Engineer: Our nanobody covers a surface of strand, helix and loop on the S4 domain-containing protein YaaA from an Armatimonadota bacterium.

The target sequence is: MTEVPVRTGVITLGQLLKFIGMIPTGGEIKSFLMETSIKVNGEHENRRGRKLSPGDVVEVEGHEAVTLTIADM

The starting binder is: EVQLVESGGGLVQPGGSLRLSCAASGFSIRYALMAWYRQAPGKGRELVAGISFLGVTNYADSVKGRFTISRDNAKNTLYLQMNSLRPEDTAVYYCAAFVPALPLSLGDYDYWGQGTLVTVSS

The two are predicted to dock like this:
């Protein structure tokens, strides 16, 4: 289980995928989402602008699930 | 206070090597998307190399095979090893970070260093 600490605020699915390295910096988010099955909290998602929050679980086909956690400040 | 401080720039002959360092404070680079960008005189800022939270690296086509991005989480420092330098690599090199655990993590990169100049000249 990969955990990504985030502050309260907006991180999008596209930003998360770049942050963890599934899409290279500057890479094509749209193409990746068209070719890869992604679920957010068990539901299929293909929008790069999907807003994510602490507690969300993102499942990317062929990769370990990613859980967003509350960053402790 | 979040700071990124680049060092290691200088004057070098074509074919030479330099290693740039970016010392981070105020956050752990372990939990960041880190990148090197460069800006030549009169040009826009361009991506050189990136390293993700999970350690996945990527490079601009113009530097593949010559440059290597790396990090030392214990020293909280990002590196760029530049080999086989060419005059077109002359630029100010910037360290950048996207840190979702910090407040106001908006856009692709929230924090930037001041830059270090690399000049490749015969």
């Amino acid at each position: 289980m990969t955990e990504v600490p985030v502050r309260t605020g907006v991180i999008t699915l596209g930003q998360l995928l770049k942050f963890i390295g599934m899409i290279p910096t500057g890479g094509e988010i749209k193409s990746f989402l068209m070719e890869t099955s992604i679920k957010v909290n068990g539901e299929h998602e293909n929008r790069r602008g999907r807003k994510l929050s602490p507690g969300d679980v993102v499942e990317v086909e062929g990769h370990e699930a990613v859980t967003l956690t509350i960053a402790d400040m | 206070e979040v700071q990124l401080v680049e060092s290691g720039g200088g004057l070098v002959q074509p074919g030479g090597s330099l290693r740039l360092s970016c010392a981070a404070s105020g956050f752990s680079i372990r939990y960041a998307l880190m990148a090197w960008y460069r800006q030549a005189p009169g040009k826009g800022r361009e991506l050189v190399a990136g390293i993700s939270f999970l350690g996945v690296t990527n490079y601009a086509d113009s530097v593949k095979g010559r440059f290597t991005i790396s990090r030392d989480n214990a020293k909280n420092t990002l590196y760029l090893q530049m080999n086989s330098l060419r005059p077109e690599d002359t630029a100010v090199y910037y360290c950048a970070a996207f840190v979702p655990a910090l407040p106001l993590s908006l856009g692709d990169y929230d924090y930037w260093g001041q830059g270090t100049l690399v000049t490749v000249s015969s």

Analyst: The structures and binding effects here are all computed, and would take experiments to confirm. Numbering runs sequentially along each chain, without an antibody scheme.

Engineer: Binder Phe53 in CDR2 rests on target Val4, Phe19 and Ile20, sharing a backbone hydrogen bond with Phe19. Binder Leu102 in CDR3 grazes target Arg7. Is F53H with L102Y harmful or helpful to the complex?

Analyst: Very harmful, by prediction. No reliable pose emerges. Polar histidine may suit that hydrophobic patch poorly, but either mutation could be responsible.

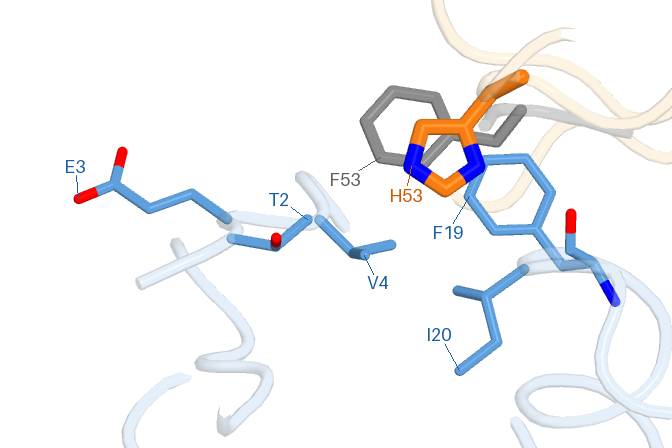
F53H beside target Val4, Phe19 and Ile20, with the old side chain gray, the new one orange and target residues blue. Each close-up shows one of several predicted models, with close polar atoms joined by dashes; the text follows the consensus of the predictions, so the two can differ.

Engineer: Binder Leu33 in CDR1 touches target Phe19, and binder Ser52 hydrogen-bonds to target Ile20's backbone. Binder Pro100 lies against target Ile11 and Phe19, bonding backbone to backbone with Arg7. Were the binder to carry L33T, S52N and P100D, how would it fare?

Analyst: Likely far worse than the running best, with no dependable placement. Burying aspartate's charge among hydrophobic residues is one possible cost.

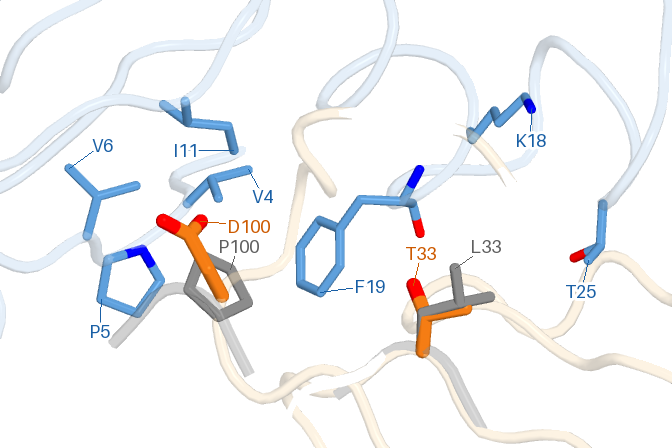
P100D and L33T, overlaid on the earlier pose, near target Ile11, Lys18 and Phe19.

Engineer: Binder Tyr109 contacts target Thr25. Tell me whether Y109T, with P100I beside target Ile11 and Phe19, leaves binding better or worse.

Analyst: Much worse, as modelled, and the pose is uncertain. Isoleucine keeps position 100 hydrophobic, so the loss may reflect its shape or the missing tyrosine.

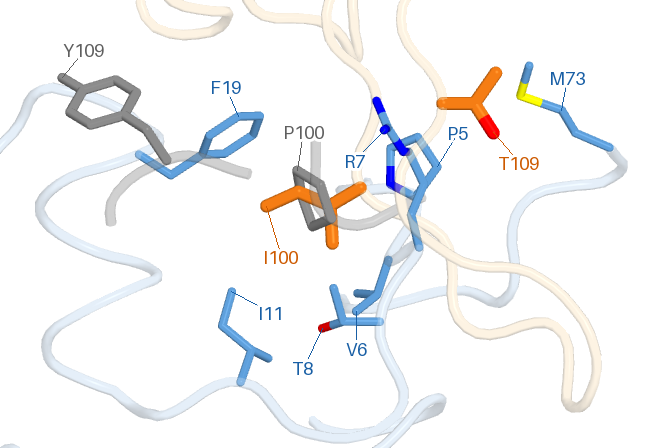
P100I and Y109T with target Arg7, Ile11 and Phe19.

Engineer: Binder Leu54 touches target Ile20, while binder Ala101 rests on target Pro5 and pairs with its backbone. Can L54F and A101I, together with P100L, be regarded as beneficial?

Analyst: No, they are predicted to be strongly detrimental. No clear complex emerges, perhaps because larger side chains crowd a close fit.

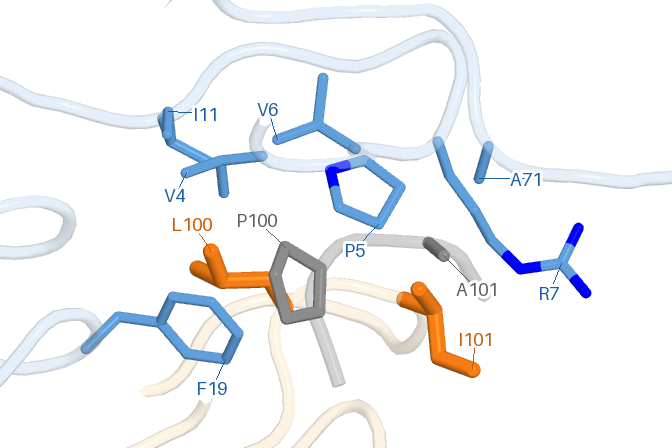
P100L and A101I near target Pro5, Arg7, Ile11 and Phe19.

Engineer: Binder Pro103 leans on target Arg7. Good or bad for binding: P103S, with S52N by target Ile20 and P100G by target Phe19?

Analyst: Very bad, the prediction says, leaving no trustworthy contacts. Removing both prolines could loosen CDR3, and asparagine may not fit serine's space.

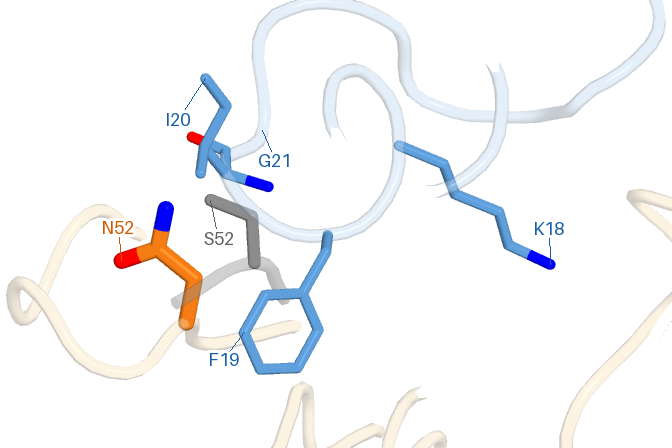
S52N beside target Phe19, Ile20 and Gly21.

Engineer: Binder Asn58 touches target Pro24 and Thr25, hydrogen-bonding to the latter's backbone. Is N58S harmful or helpful alongside L102Q, where leucine skims target Arg7?

Analyst: Neither; the prediction is roughly neutral, so the start remains the running best. Binder Ser58 keeps only target Pro24, binder Gln102 has no lasting contact, and binder Tyr109 gains packing and a backbone hydrogen bond at target Val10. The lost contacts may be dispensable, or offset by that gain.

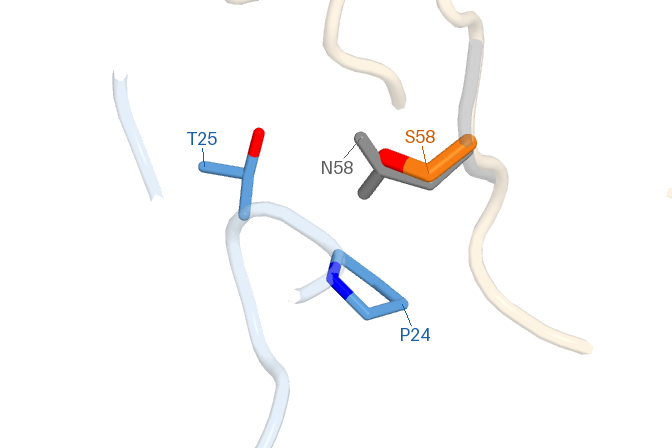
N58S beside target Pro24 and Thr25.

Engineer: Were the binder to carry only P100T, replacing the ring against target Ile11 and Phe19, how would it fare?

Analyst: Likely far worse, without a credible pose. This isolates position 100. Proline probably both fills the hydrophobic site and shapes CDR3 for the backbone bond to target Arg7.

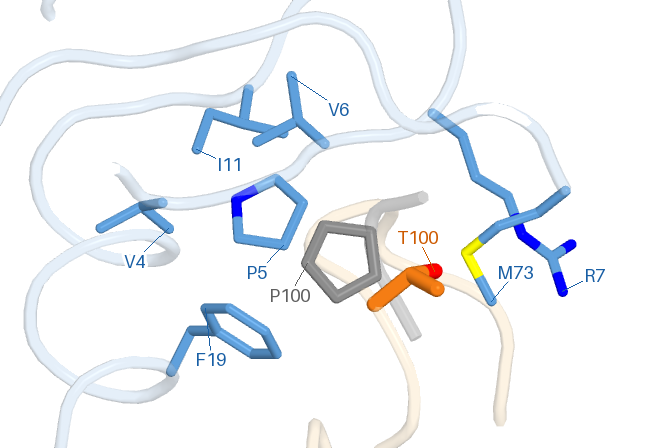
P100T among target Arg7, Ile11 and Phe19.

Engineer: Binder Val56 covers target Gly21. Does V56R, with P100F at the target's Ile11 and Phe19, leave binding better or worse?

Analyst: Far worse in the prediction, with the docking unresolved. An aromatic ring lacks proline's backbone constraint, though arginine may also contribute.

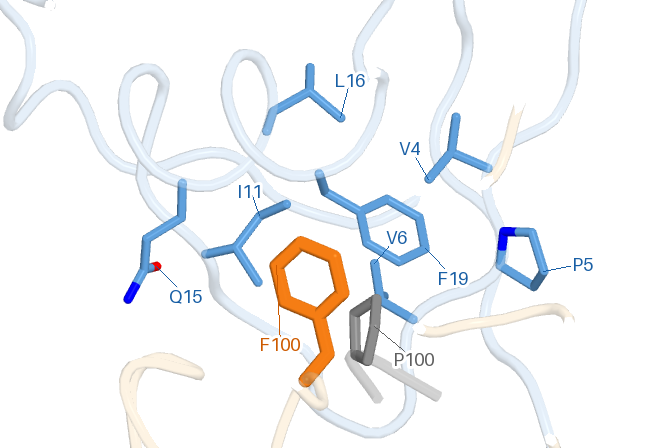
P100F near target Ile11, Gln15 and Phe19.

Engineer: Can L33M, V56I and P103S be regarded as beneficial? The old residues touch target Phe19, Gly21 and Arg7, respectively.

Analyst: Yes, predicted binding improves, and this variant becomes the running best. Binder Met33 reaches target Lys18 as well as Phe19, binder Ile56 stays on target Gly21, and binder Ser103 only brushes target Arg7. Binder Leu47 and Asn58 lose hold of target Thr25. Methionine's reach may help, but the credit cannot be divided.

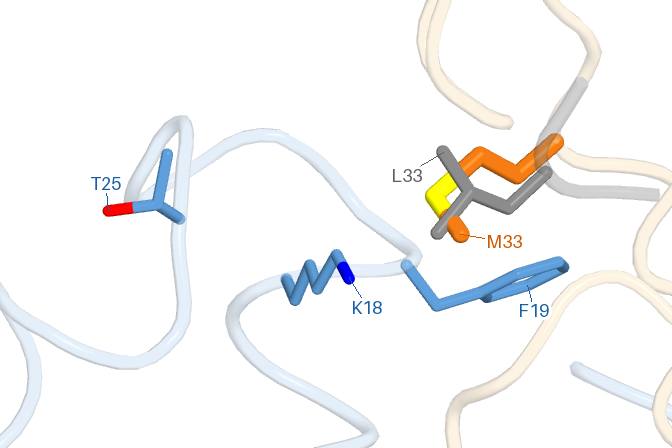
L33M with target Lys18, Phe19 and Thr25.

Engineer: Binder Phe53 now meets target Thr2 as well as Val4, Phe19 and Ile20. Binder Leu102 grazes target Arg7, and binder Gly107 skims target Gln15 and Lys18. Good or bad: F53D, L102I and G107E?

Analyst: Bad, by a wide computed margin. The binder has no convincing placement. Trading an aromatic ring for a charge on a hydrophobic patch is a plausible cause.

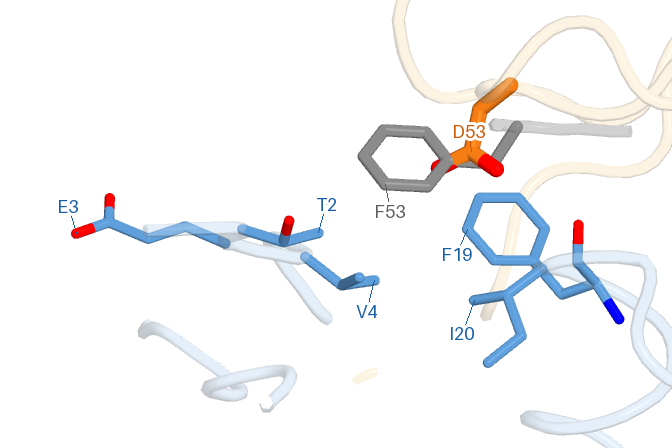
F53D, overlaid on the earlier pose, near target Val4, Phe19 and Ile20.

Engineer: On that same patch, is F53Y alone harmful or helpful?

Analyst: Neither; predicted binding is about equal, so it is not carried forward. Binder Tyr53 keeps its contacts with target Val4, Phe19 and Ile20, loses Thr2 and hydrogen-bonds to Glu3's backbone. Binder Asp108 gains a salt bridge to target Lys18. These polar gains may only repay the cost of displacing water.

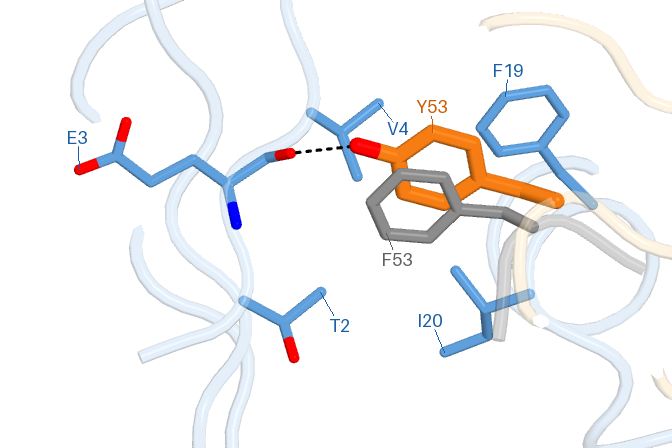
F53Y beside target Glu3, Val4, Phe19 and Ile20.

Engineer: Binder Met33 lies against target Lys18 and Phe19. How would the binder fare with M33R?

Analyst: Likely better, making this the running best. Binder Arg33 keeps that packing and hydrogen-bonds to the backbones of target Lys18 and Pro24. Binder Pro100 gains target Val4, and binder Asp108 forms the salt bridge to target Lys18. Arginine probably suits the site because its stem packs while its tip reaches backbone carbonyls.

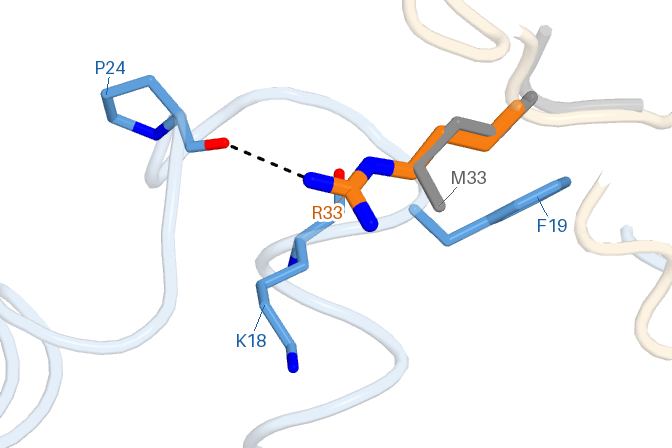
M33R with target Lys18, Phe19 and Pro24.

Engineer: Binder Ser52 still bonds to target Ile20. Binder Leu102 grazes target Arg7, to which binder Ser103's backbone now hydrogen-bonds. Tell me whether S52R, L102V and S103M leave binding better or worse.

Analyst: Much worse, as computed, and no pose is secure. Arginine may be too large for position 52, though the CDR3 mutations cannot be excluded.

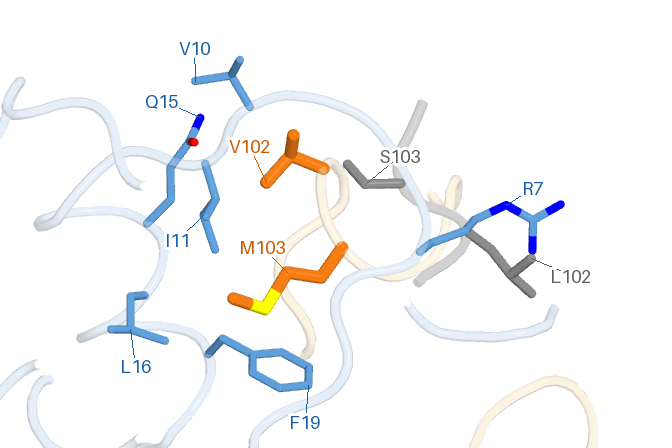
S103M and L102V with target Arg7, Val10 and Ile11.

Engineer: Binder Tyr31 rests on target Pro5, while binder Ala32 and Leu104 lightly contact target Phe19 and Arg7, respectively. Can Y31L, A32L and L104F be regarded as beneficial?

Analyst: No, they are expected to be severely detrimental. With no reliable complex, contacts cannot explain it. Lost aromatic packing or crowding within CDR1 are possibilities.

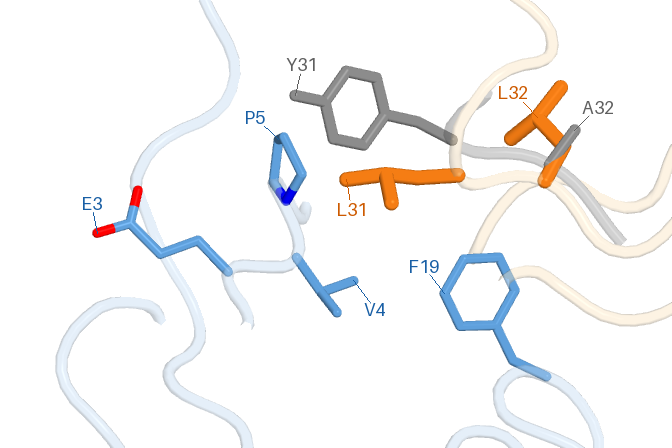
Y31L and A32L, overlaid on the earlier pose, near target Pro5 and Phe19.

Engineer: Binder Phe53 covers target Thr2, Val4, Phe19 and Ile20, and binder Ser103 bonds to target Arg7. Good or bad for binding: F53Y with S103G?

Analyst: Good, by prediction, and both join the running best. Binder Tyr53 bonds to target Glu3's backbone and keeps Val4 and Phe19, but leaves Thr2 and Ile20. Binder Gly103 just brushes target Arg7 and Val10, and binder Pro100 loses target Val4. F53Y alone looks neutral in the Met33 binder, so the gain may come from glycine's flexibility or from tyrosine's changed surroundings.

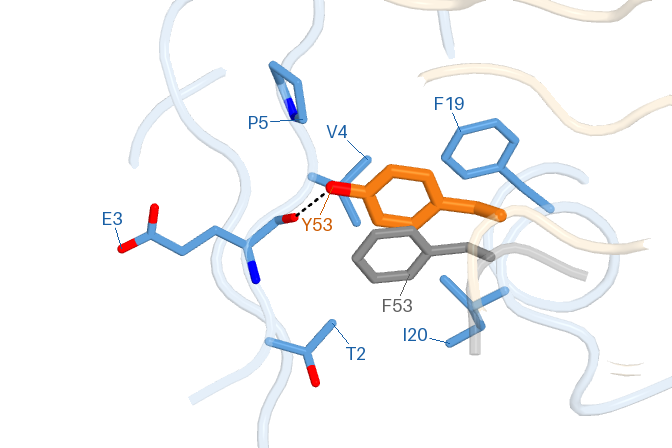
F53Y near target Glu3, Val4 and Phe19.

Engineer: In CDR2, binder Ser52 sits against target Ile20 and hydrogen-bonds to its backbone, while binder Ile56 covers target Gly21. Is S52W with I56S harmful or helpful to the complex?

Analyst: Very harmful, as modelled, so the running best stands. The binder finds no reliable position. Tryptophan may overfill serine's space, as asparagine and arginine may, but serine at 56 could also give up the packing on target Gly21.

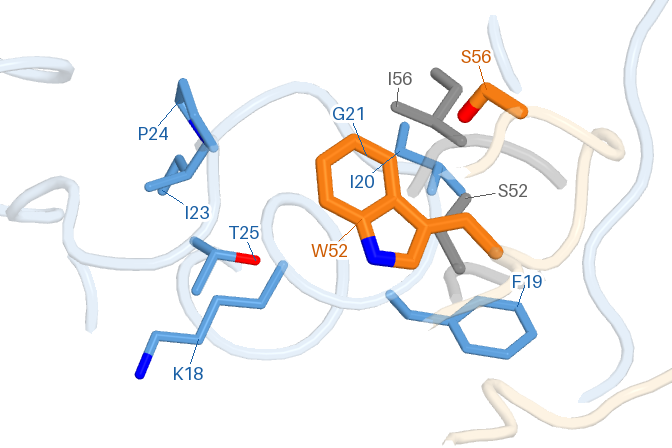
S52W and I56S near target Phe19, Ile20 and Gly21.

Engineer: Which design comes out best overall?

Analyst: The one carrying L33R, F53Y, V56I and P103G relative to the start. Its predicted binding is far better, with moderate confidence in the modelled interface.

Its sequence is: EVQLVESGGGLVQPGGSLRLSCAASGFSIRYARMAWYRQAPGKGRELVAGISYLGITNYADSVKGRFTISRDNAKNTLYLQMNSLRPEDTAVYYCAAFVPALGLSLGDYDYWGQGTLVTVSS

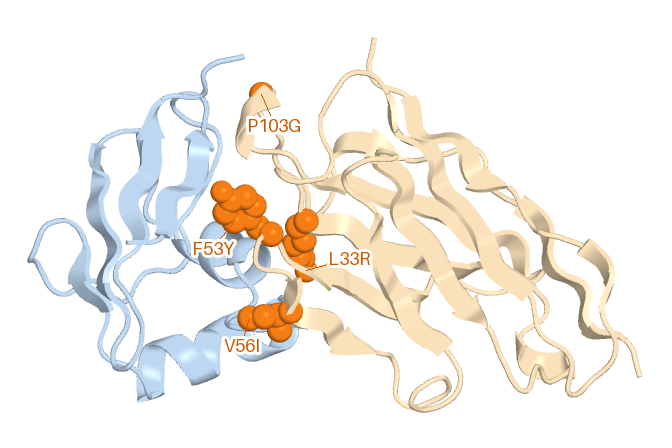
The whole final complex, with the target pale blue, the binder pale orange and side chains that differ from the start as orange spheres.

Engineer: What does this target want from a binder?

Analyst: The predictions favor hydrophobic cover over target Val4, Ile11, Phe19 and Ile20, edged with hydrogen bonds to the target's backbone. On the binder, that means proline at 100 and phenylalanine or tyrosine at 53, supported by Tyr31, Leu54, Ile56 and Phe98. They favor arginine at 33 despite the like charge of nearby target Lys18, which pairs with binder Asp108.

The binder's small Ser52 and Ala101 bond to the target's backbone and seem worth keeping, and glycine suits 103, though that evidence comes from combined mutations. Binder positions 58 and 102 tolerate some change. The predictions argue most directly against replacing Pro100, and more tentatively against histidine or aspartate at 53 and added bulk at 52.